# Nanobody mutations at a helix and loop surface of a Spo0A domain protein

The site on this target, a sporulation initiation factor Spo0A C-terminal domain-containing protein from Bacillota, poses a mixed chemical problem. Its helices set nonpolar side chains beside charged ones, and an adjoining serine-rich loop presents polar side chains and backbone groups. A binder has to fit both surfaces while compensating any polar group it takes out of water.

Target sequence: MGSRRAVAVEYLLSLGFKPGNSGFYYLSDLITMRLSGEEIAPLSTCGYPKVGRKYKKSAATVDKSIQNAISGAWMRGDIDTLYLQFGNTVSSDRGKPGNLQFVFQACENLRCSRISGSGNEK

Starting nanobody (VHH) sequence: QVQLVETGGGLVQPGGSLKLSCAASGSSFILYIMGWYRQAPGKQRELVATMNPEGPIKSEDSVKGRFTISRDNAKNTVYLQMNSLKPEDTAVYYCNAGYIVNRSENYWGQGTQVTVSS

Modelled complex:
């Protein structure tokens, strides 16, 4: 559990998220919960209330803080990295992933089995 | 700039056990896919086991139930516990680290020899 959260935190940092943004910690918790097998969807009735109870915030505040965190990372982050990691969740009109899509894709990226093919000879 | 150093290889009798270690230096490997590969004489290097940052442990069928990969984030080290060793497991074992964020960041250790023979 503790090391799982540390992985989530390090991943968000690698994408350009700021640890001073409250949405950073809400995302870290949601990612950790999903990696642990805990249900977080639908966010409005499940994930947000769970996070809101921990931080004494409304579901609406959690929702908006996460939206702001993702928007900030998309403005500051490395475009090539974000496209590689999240390109299948983003529309051709330069959208960003929605909150649930971001969390689900982040978890898949952390579970990715990129070595299952015949490795690269170098 | 990650450096990987494997230890724990050696000569062992069939049915014996060895535990390989791969210590990573230079930075935390927390976002790396860690893997063990092996290369027997005259053969191509093959995957033995991998461990994603949060993903499932994957092992080749020929070593399932006998080999276990694990990691210790505090020591920045990944292990391969090898039990019930067979002569067919004789090979040089290599540690690999691949960064999930930038797949061109891929590092190999120098390898450690494992010989299973009476």
């Amino acid at each position: 559990m503790g090391s799982r959260r540390a992985v989530a935190v390090e991943y968000l940092l690698s994408l350009g998220f700021k640890p001073g943004n409250s949405g950073f910690y809400y995302l870290s918790d949601l990612i950790t919960m999903r990696l642990s097998g805990e249900e977080i969807a639908p966010l409005s009735t499940c994930g947000y209330p769970k996070v809101g109870r921990k931080y004494k915030k409304s579901a609406a505040t959690v929702d908006k803080s996460i939206q702001n965190a993702i928007s900030g990372a998309w403005m500051r982050g490395d475009i090539d990295t974000l496209y590689l990691q999240f390109g299948n969740t983003v529309s051709s009109d330069r959208g960003k992933p929605g909150n649930l899509q971001f969390v689900f894709q982040a978890c898949e990226n952390l579970r990715c089995s990129r070595i299952s093919g015949s490795g690269n000879e170098k | 700039q990650v450096q990987l150093v494997e230890t724990g290889g050696g000569l062992v009798q069939p049915g014996g056990s060895l535990k390989l270690s791969c210590a990573a230096s230079g930075s935390s490997f927390i976002l790396y896919i860690m893997g063990w590969y092996r290369q027997a004489p005259g053969k191509q290097r093959e995957l033995v086991a991998t461990m994603n940052p949060e993903g499932p442990i994957k092992s080749e069928d020929s070593v399932k139930g006998r080999f276990t990969i694990s990691r210790d984030n505090a020591k920045n080290t990944v292990y391969l516990q090898m039990n019930s060793l067979k002569p067919e497991d004789t090979a040089v074992y290599y540690c690999n680290a691949g960064y999930i964020v930038n797949r061109s960041e891929n590092y190999w250790g120098q390898g450690t020899q494992v010989t299973v023979s009476s």

Each trial makes one mutation in the incumbent, the best design so far. All structures, and all gains, losses and ties, are computed rather than measured. Numbering is sequential along each chain and follows no antibody scheme.

## CDR contacts around the target helices

Once L31R is made, the binder is predicted to grip the target far more loosely than the starting design does. Leu31 in CDR1 rests against target Glu10 and Tyr11, whereas the arginine variant has no reliable binding pose. Any attraction to Glu10 apparently cannot replace the fit of leucine.

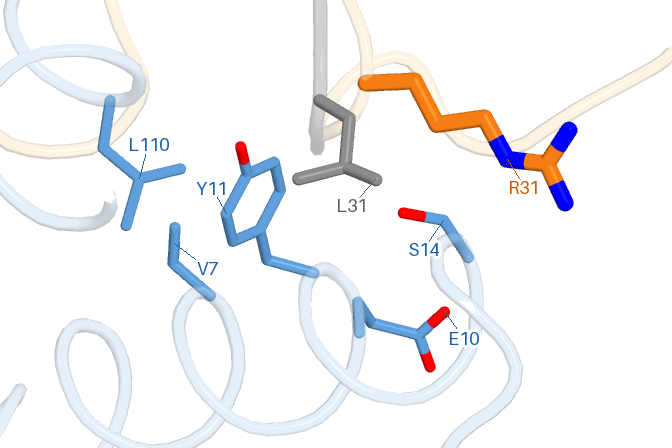
L31R overlaid on the earlier pose, with the old side chain gray, the new one orange and target residues, including Glu10 and Tyr11, blue. Throughout, dashed lines are the polar contacts of just the one model drawn; a bond that most other predictions lack is treated as absent in the text.

The computed verdict on G55E is much weaker binding. Gly55 in CDR2 only grazes target Leu110 and Arg111, and with glutamate the binder cannot be placed with confidence. The position may lack room for a side chain, or the loop may need a conformation that glycine permits.

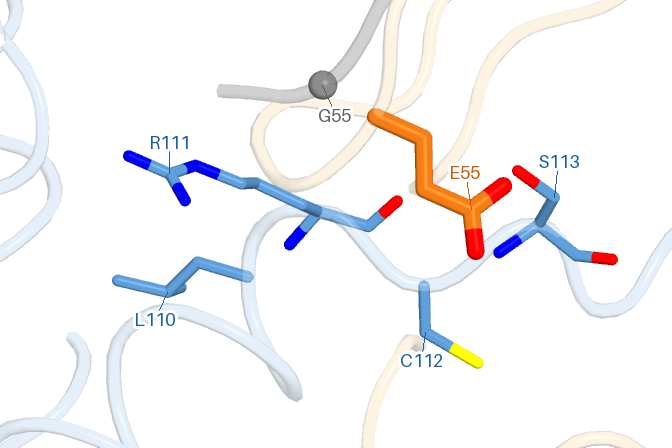
G55E overlaid on the earlier pose, near target Leu110 and Arg111.

In the calculations, I33P appears to compromise binding severely. Ile33 in CDR1 makes only marginal contact with target Cys112 and Arg114, yet the variant yields no convincing complex. Proline removes a backbone hydrogen bond donor and restricts the chain, so it may distort the binder itself.

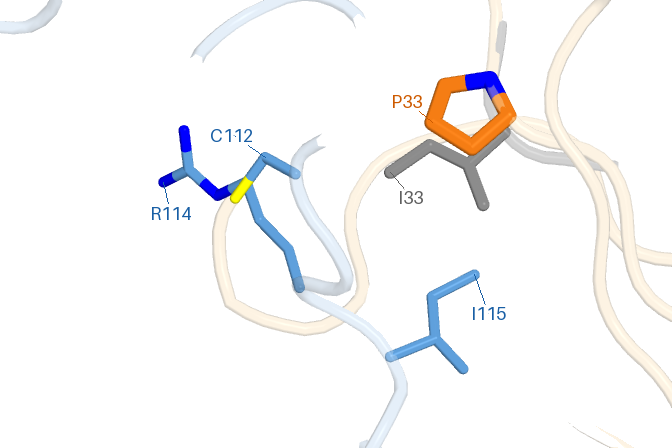
I33P overlaid on the earlier pose, near target Cys112, Arg114 and Ile115.

Following I100S, the modelled complex is far less stable. Ile100 in CDR3 lies against target Tyr11 and Leu110, and its backbone hydrogen bonds to target Gln85. The serine variant has no dependable pose, plausibly because a small polar side chain cannot cover that nonpolar surface.

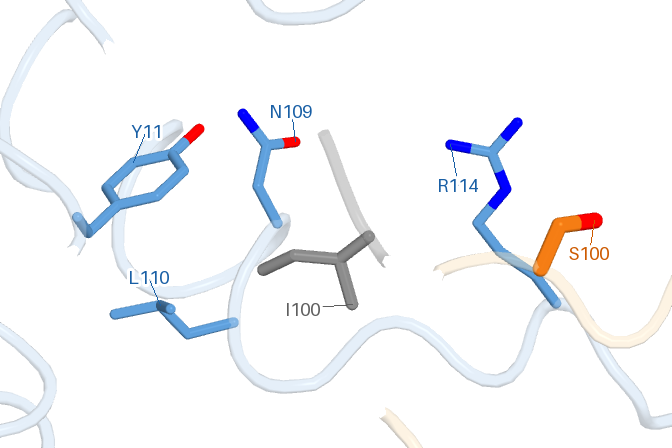
I100S overlaid on the earlier pose, near target Tyr11 and Leu110.

With I30F, predicted binding goes down. Ile30 in CDR1 touches target Ala6, Val7 and Glu10, while phenylalanine keeps only Glu10 in a shifted pose. Both side chains are hydrophobic, which points to shape as the problem. The starting design remains the incumbent.

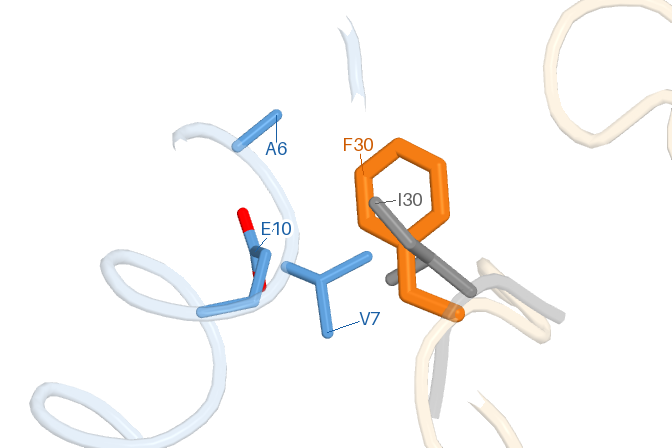
I30F beside target Ala6, Val7 and Glu10.

## The target loop and the surface around target Val7

Once G98R is made, the binder is expected to hold the target more tightly than the incumbent does. Gly98 in CDR3 has no persistent target contact, but arginine reaches target Ser116 and hydrogen bonds to its backbone. Binder Val101 also gains contact with target Ser14 and a backbone hydrogen bond to target Gln85, while binder Thr50 loses target Ile115. The benefit may therefore combine longer reach with a resettled CDR3. G98R is carried forward.

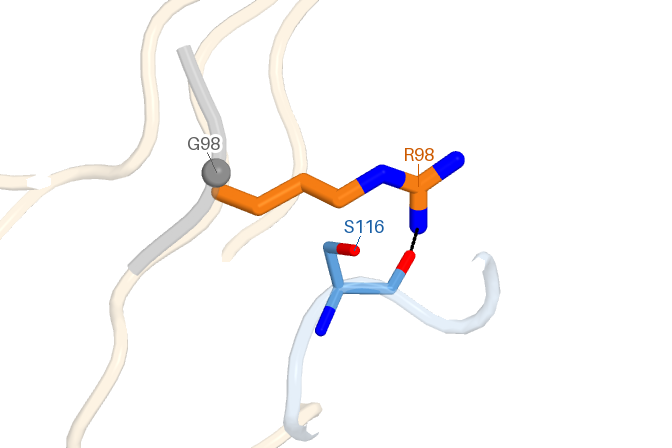
G98R beside target Ser116.

For E54D, the verdict is a large loss of predicted binding. Glu54 in CDR2 forms a salt bridge with target Arg4, lies against target Val7, Leu35 and Leu110, and shares a backbone-to-backbone hydrogen bond with that Leu110. Aspartate keeps the charge but leaves the pose uncertain. Being one methylene shorter, it probably offers less packing and holds its carboxylate too near the nonpolar residues.

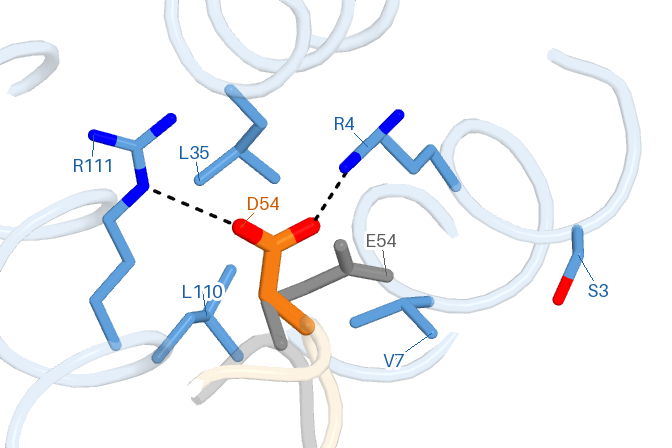
E54D among target Arg4, Val7, Leu35 and Leu110.

As modelled, E54R also appears to compromise binding severely. No credible pose replaces the glutamate's salt bridge and packing. A long, positive side chain may be both crowded here and repelled by target Arg4.

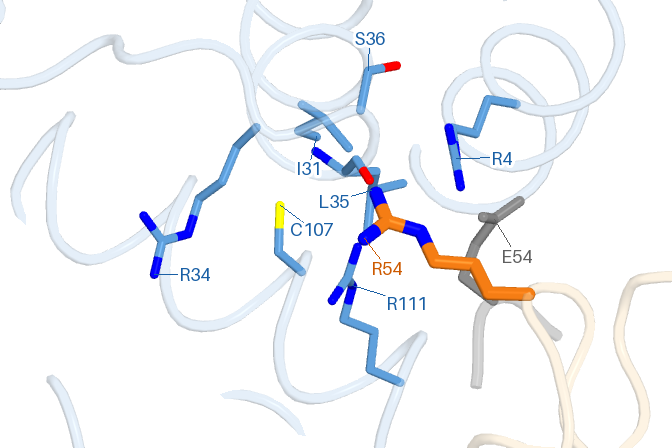
E54R overlaid on the earlier pose, near target Arg4, Leu35 and Arg111.

Following I33Y, the predicted complex is less stable. In the incumbent, Ile33 touches target Ser113. Tyrosine keeps that contact, adds target Cys112, and hydrogen bonds to the backbones of target Asn109 and Cys112. The pose shifts, however, and although binder Asn52 and Pro53 gain contacts, binder Glu54 loses its packing and hydrogen bond with target Leu110. That displacement may cost more than the new bonds return.

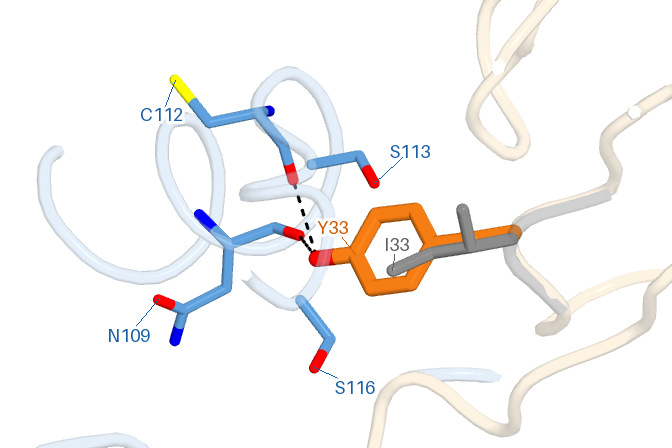
I33Y beside target Asn109, Cys112 and Ser113.

With L31G, computed binding drops sharply. Glycine removes the side chain that meets target Glu10 and Tyr11, and no well-defined complex remains. Since no charge or bulk is added, the result suggests that the leucine's own packing matters.

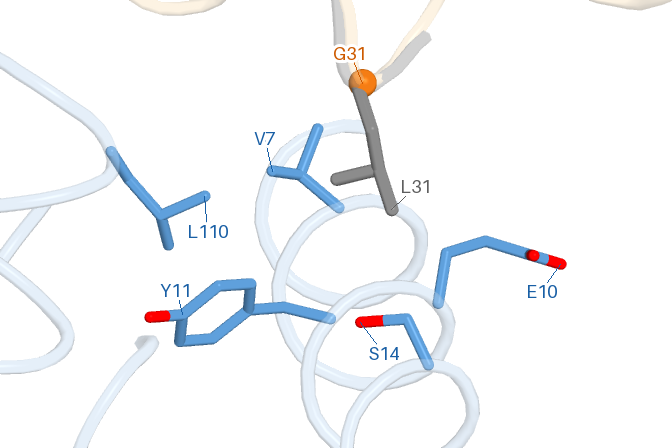
L31G overlaid on the earlier pose, near target Glu10 and Tyr11.

Once E54L is made, the binder is predicted to grip more tightly than the incumbent. Leucine gives up the salt bridge to target Arg4 and the backbone bond to target Leu110, but packs against target Val7, Leu35, Leu110 and Arg111. In the shifted pose, binder Ile33, Pro53 and Ile100 pick up target Cys112, Val7 and Asn109, respectively, while binder Ile100 and Val101 lose target Tyr11 and Ser14. This largely nonpolar patch seems to suit leucine, which avoids the cost of stripping water from a charge. E54L joins G98R in the incumbent.

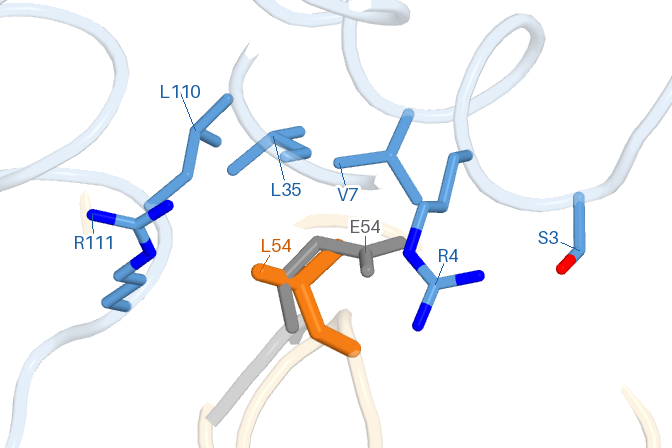
E54L among target Val7, Leu35, Leu110 and Arg111.

## The target's Tyr11 helix and Ile115 loop

The computed verdict on L31R in this new background is again much weaker binding. Exchanging the leucine that meets target Glu10 and Tyr11 still leaves no trustworthy pose, so the gains elsewhere do not appear to compensate.

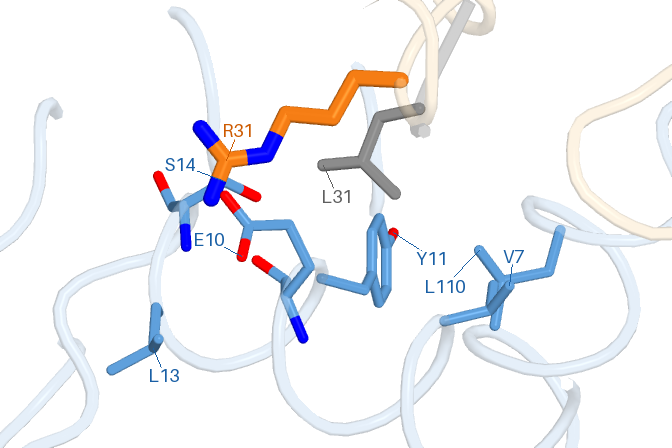
L31R overlaid on the earlier pose, near target Glu10, Tyr11 and Ser14.

In the calculations, T50Y appears to be neutral. Thr50 in CDR2 only brushes target Ile115, whereas tyrosine packs against target Ser113 and Ile115 and hydrogen bonds to the Ser113 backbone. Binder Ser28 and Asn52 also gain hydrogen bonds, to target Glu10 and Cys112. The contacts do not explain why these additions bring no benefit, and Thr50 is retained.

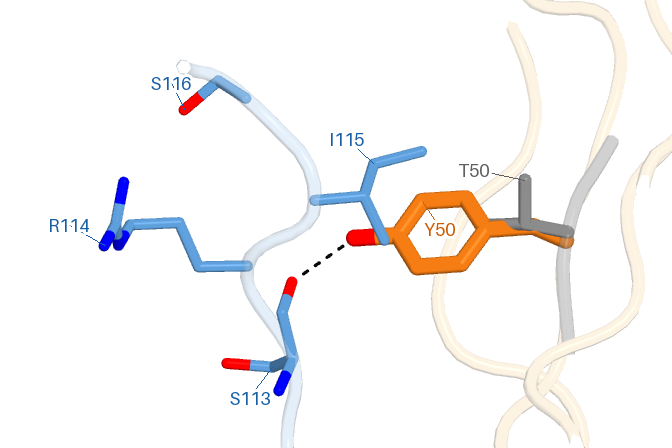
T50Y beside target Ser113 and Ile115.

Following Y99T, the modelled complex is less stable. Tyr99 in CDR3 lightly touches target Ser14, and threonine makes no lasting contact, although binder Arg98 gains target Ile115. These small changes do not account for the decline.

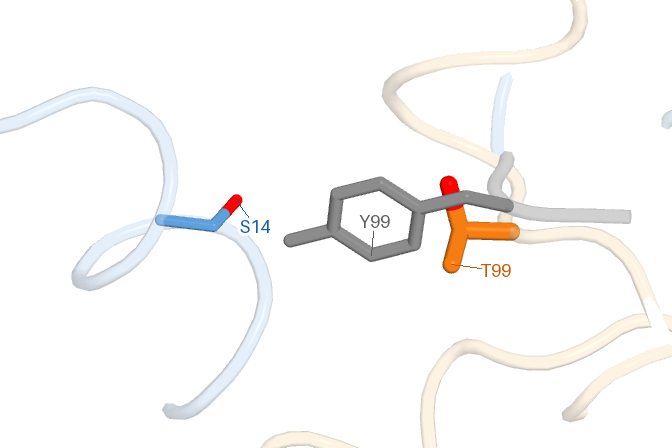
Y99T beside target Ser14.

With L31V, predicted binding falls steeply. Valine still touches target Glu10 and Tyr11, but the pose moves. Binder Ile33, Pro53 and Leu54 lose target Cys112, Val7 and Arg111, respectively, while binder Asn52, Pro56 and Ile100 gain contacts. The shorter, beta-branched side chain may reach the helix only by drawing the binder into a poorer position.

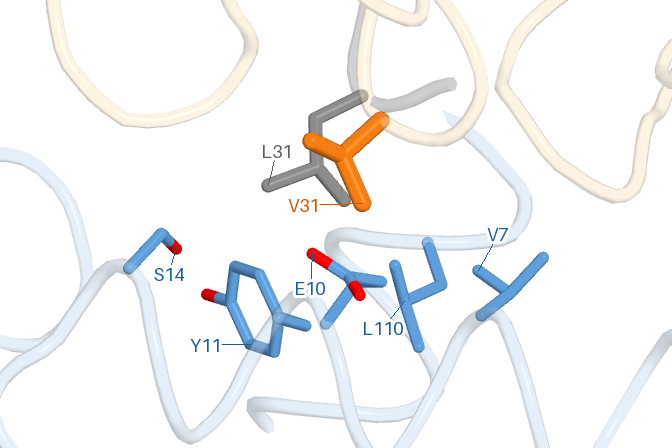
L31V beside target Val7, Glu10 and Tyr11.

Once Y99G is made, the binder is expected to hold on about as tightly as the incumbent. The slight contact with target Ser14 gives way to a hydrogen bond from the glycine backbone to target Arg114. Binder Ile33 gains packing, while binder Leu54 and Ile100 lose some. The aromatic ring thus seems dispensable, and the threonine penalty may reflect backbone preferences instead. Tyr99 stays.

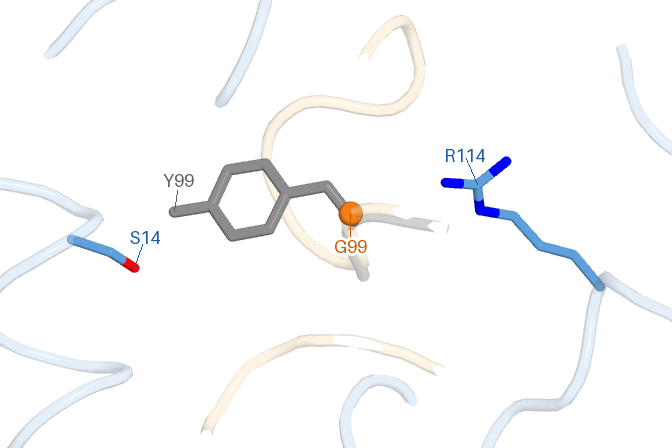
Y99G beside target Ser14 and Arg114.

For N106D, the verdict is improved predicted binding. Asn106 in CDR3 hydrogen bonds to target Glu121, whereas aspartate lies against target Ser116. Binder Val101 regains target Ser14, and binder Ile100 loses target Asn109. The new negative charge may steer the side chain away from Glu121 and reseat CDR3, though the contacts do not establish the cause. N106D is carried forward.

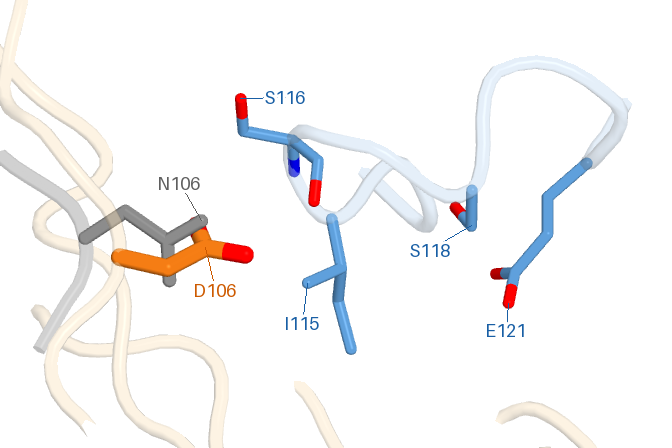
N106D near target Ser116, Ser118 and Glu121.

As modelled, I100V appears to compromise binding. Valine preserves the backbone hydrogen bond to target Gln85 but no longer reaches target Leu110. New contacts from binder Leu47 and Lys58 to target Ile115 do not make up the difference. Together with I100S, this suggests that the position needs nonpolar reach.

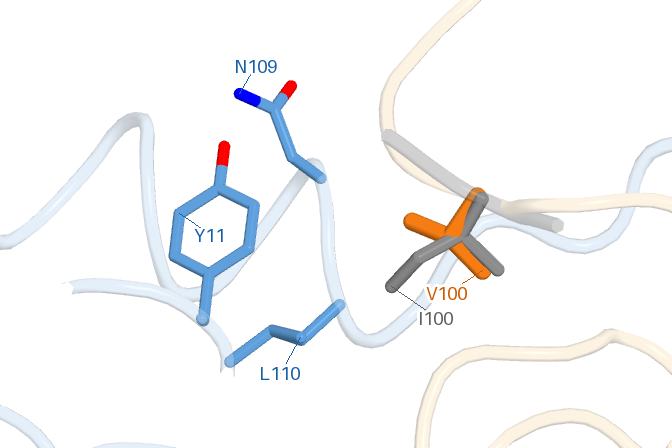
I100V near target Tyr11, Asn109 and Leu110.

Following L31V in the updated incumbent, the predicted complex is far less stable. Valine again keeps target Glu10 and Tyr11 while the pose shifts, this time bringing binder Val101 against target Thr81. Touching the same residues does not appear to guarantee the same fit.

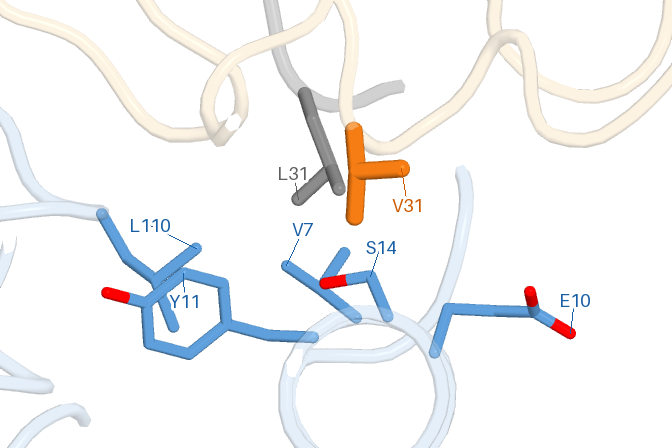
L31V beside target Glu10, Tyr11 and Ser14.

## The assembled interface

The best design is E54L+G98R+N106D, which has a confidently modelled interface and is predicted to bind far better than the starting nanobody.

Final sequence: QVQLVETGGGLVQPGGSLKLSCAASGSSFILYIMGWYRQAPGKQRELVATMNPLGPIKSEDSVKGRFTISRDNAKNTVYLQMNSLKPEDTAVYYCNARYIVNRSEDYWGQGTQVTVSS

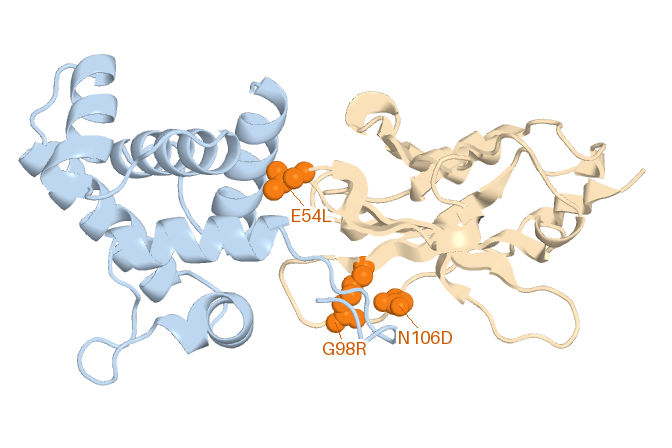
The final complex, with the target pale blue, the binder pale orange and the side chains of E54L+G98R+N106D as orange spheres.

Against the target helices, the predictions favor aliphatic side chains of particular shapes. Binder Ile30 covers target Ala6, Val7 and Glu10, and binder Leu31 meets target Glu10 and Tyr11. Binder Leu54 suits the patch formed by target Val7, Leu35 and Leu110. Binder Ile100 also reaches that Leu110, while its backbone and that of binder Val101 hydrogen bond to target Gln85.

Along the target loop, they favor polar partners: binder Asn52 at the backbone of target Arg111 and Cys112, and binder Arg98 and Asp106 at target Ser116. Binder positions 50 and 99 allow some variation, although threonine at 99 is disfavored.

In the binder, the predictions argue against replacing Leu31, shortening Ile100, and placing charge at 54, glutamate at 55, proline at 33 or aromatic rings at 30 or 33. Overall, they reward well-fitted packing more consistently than added hydrogen bonds.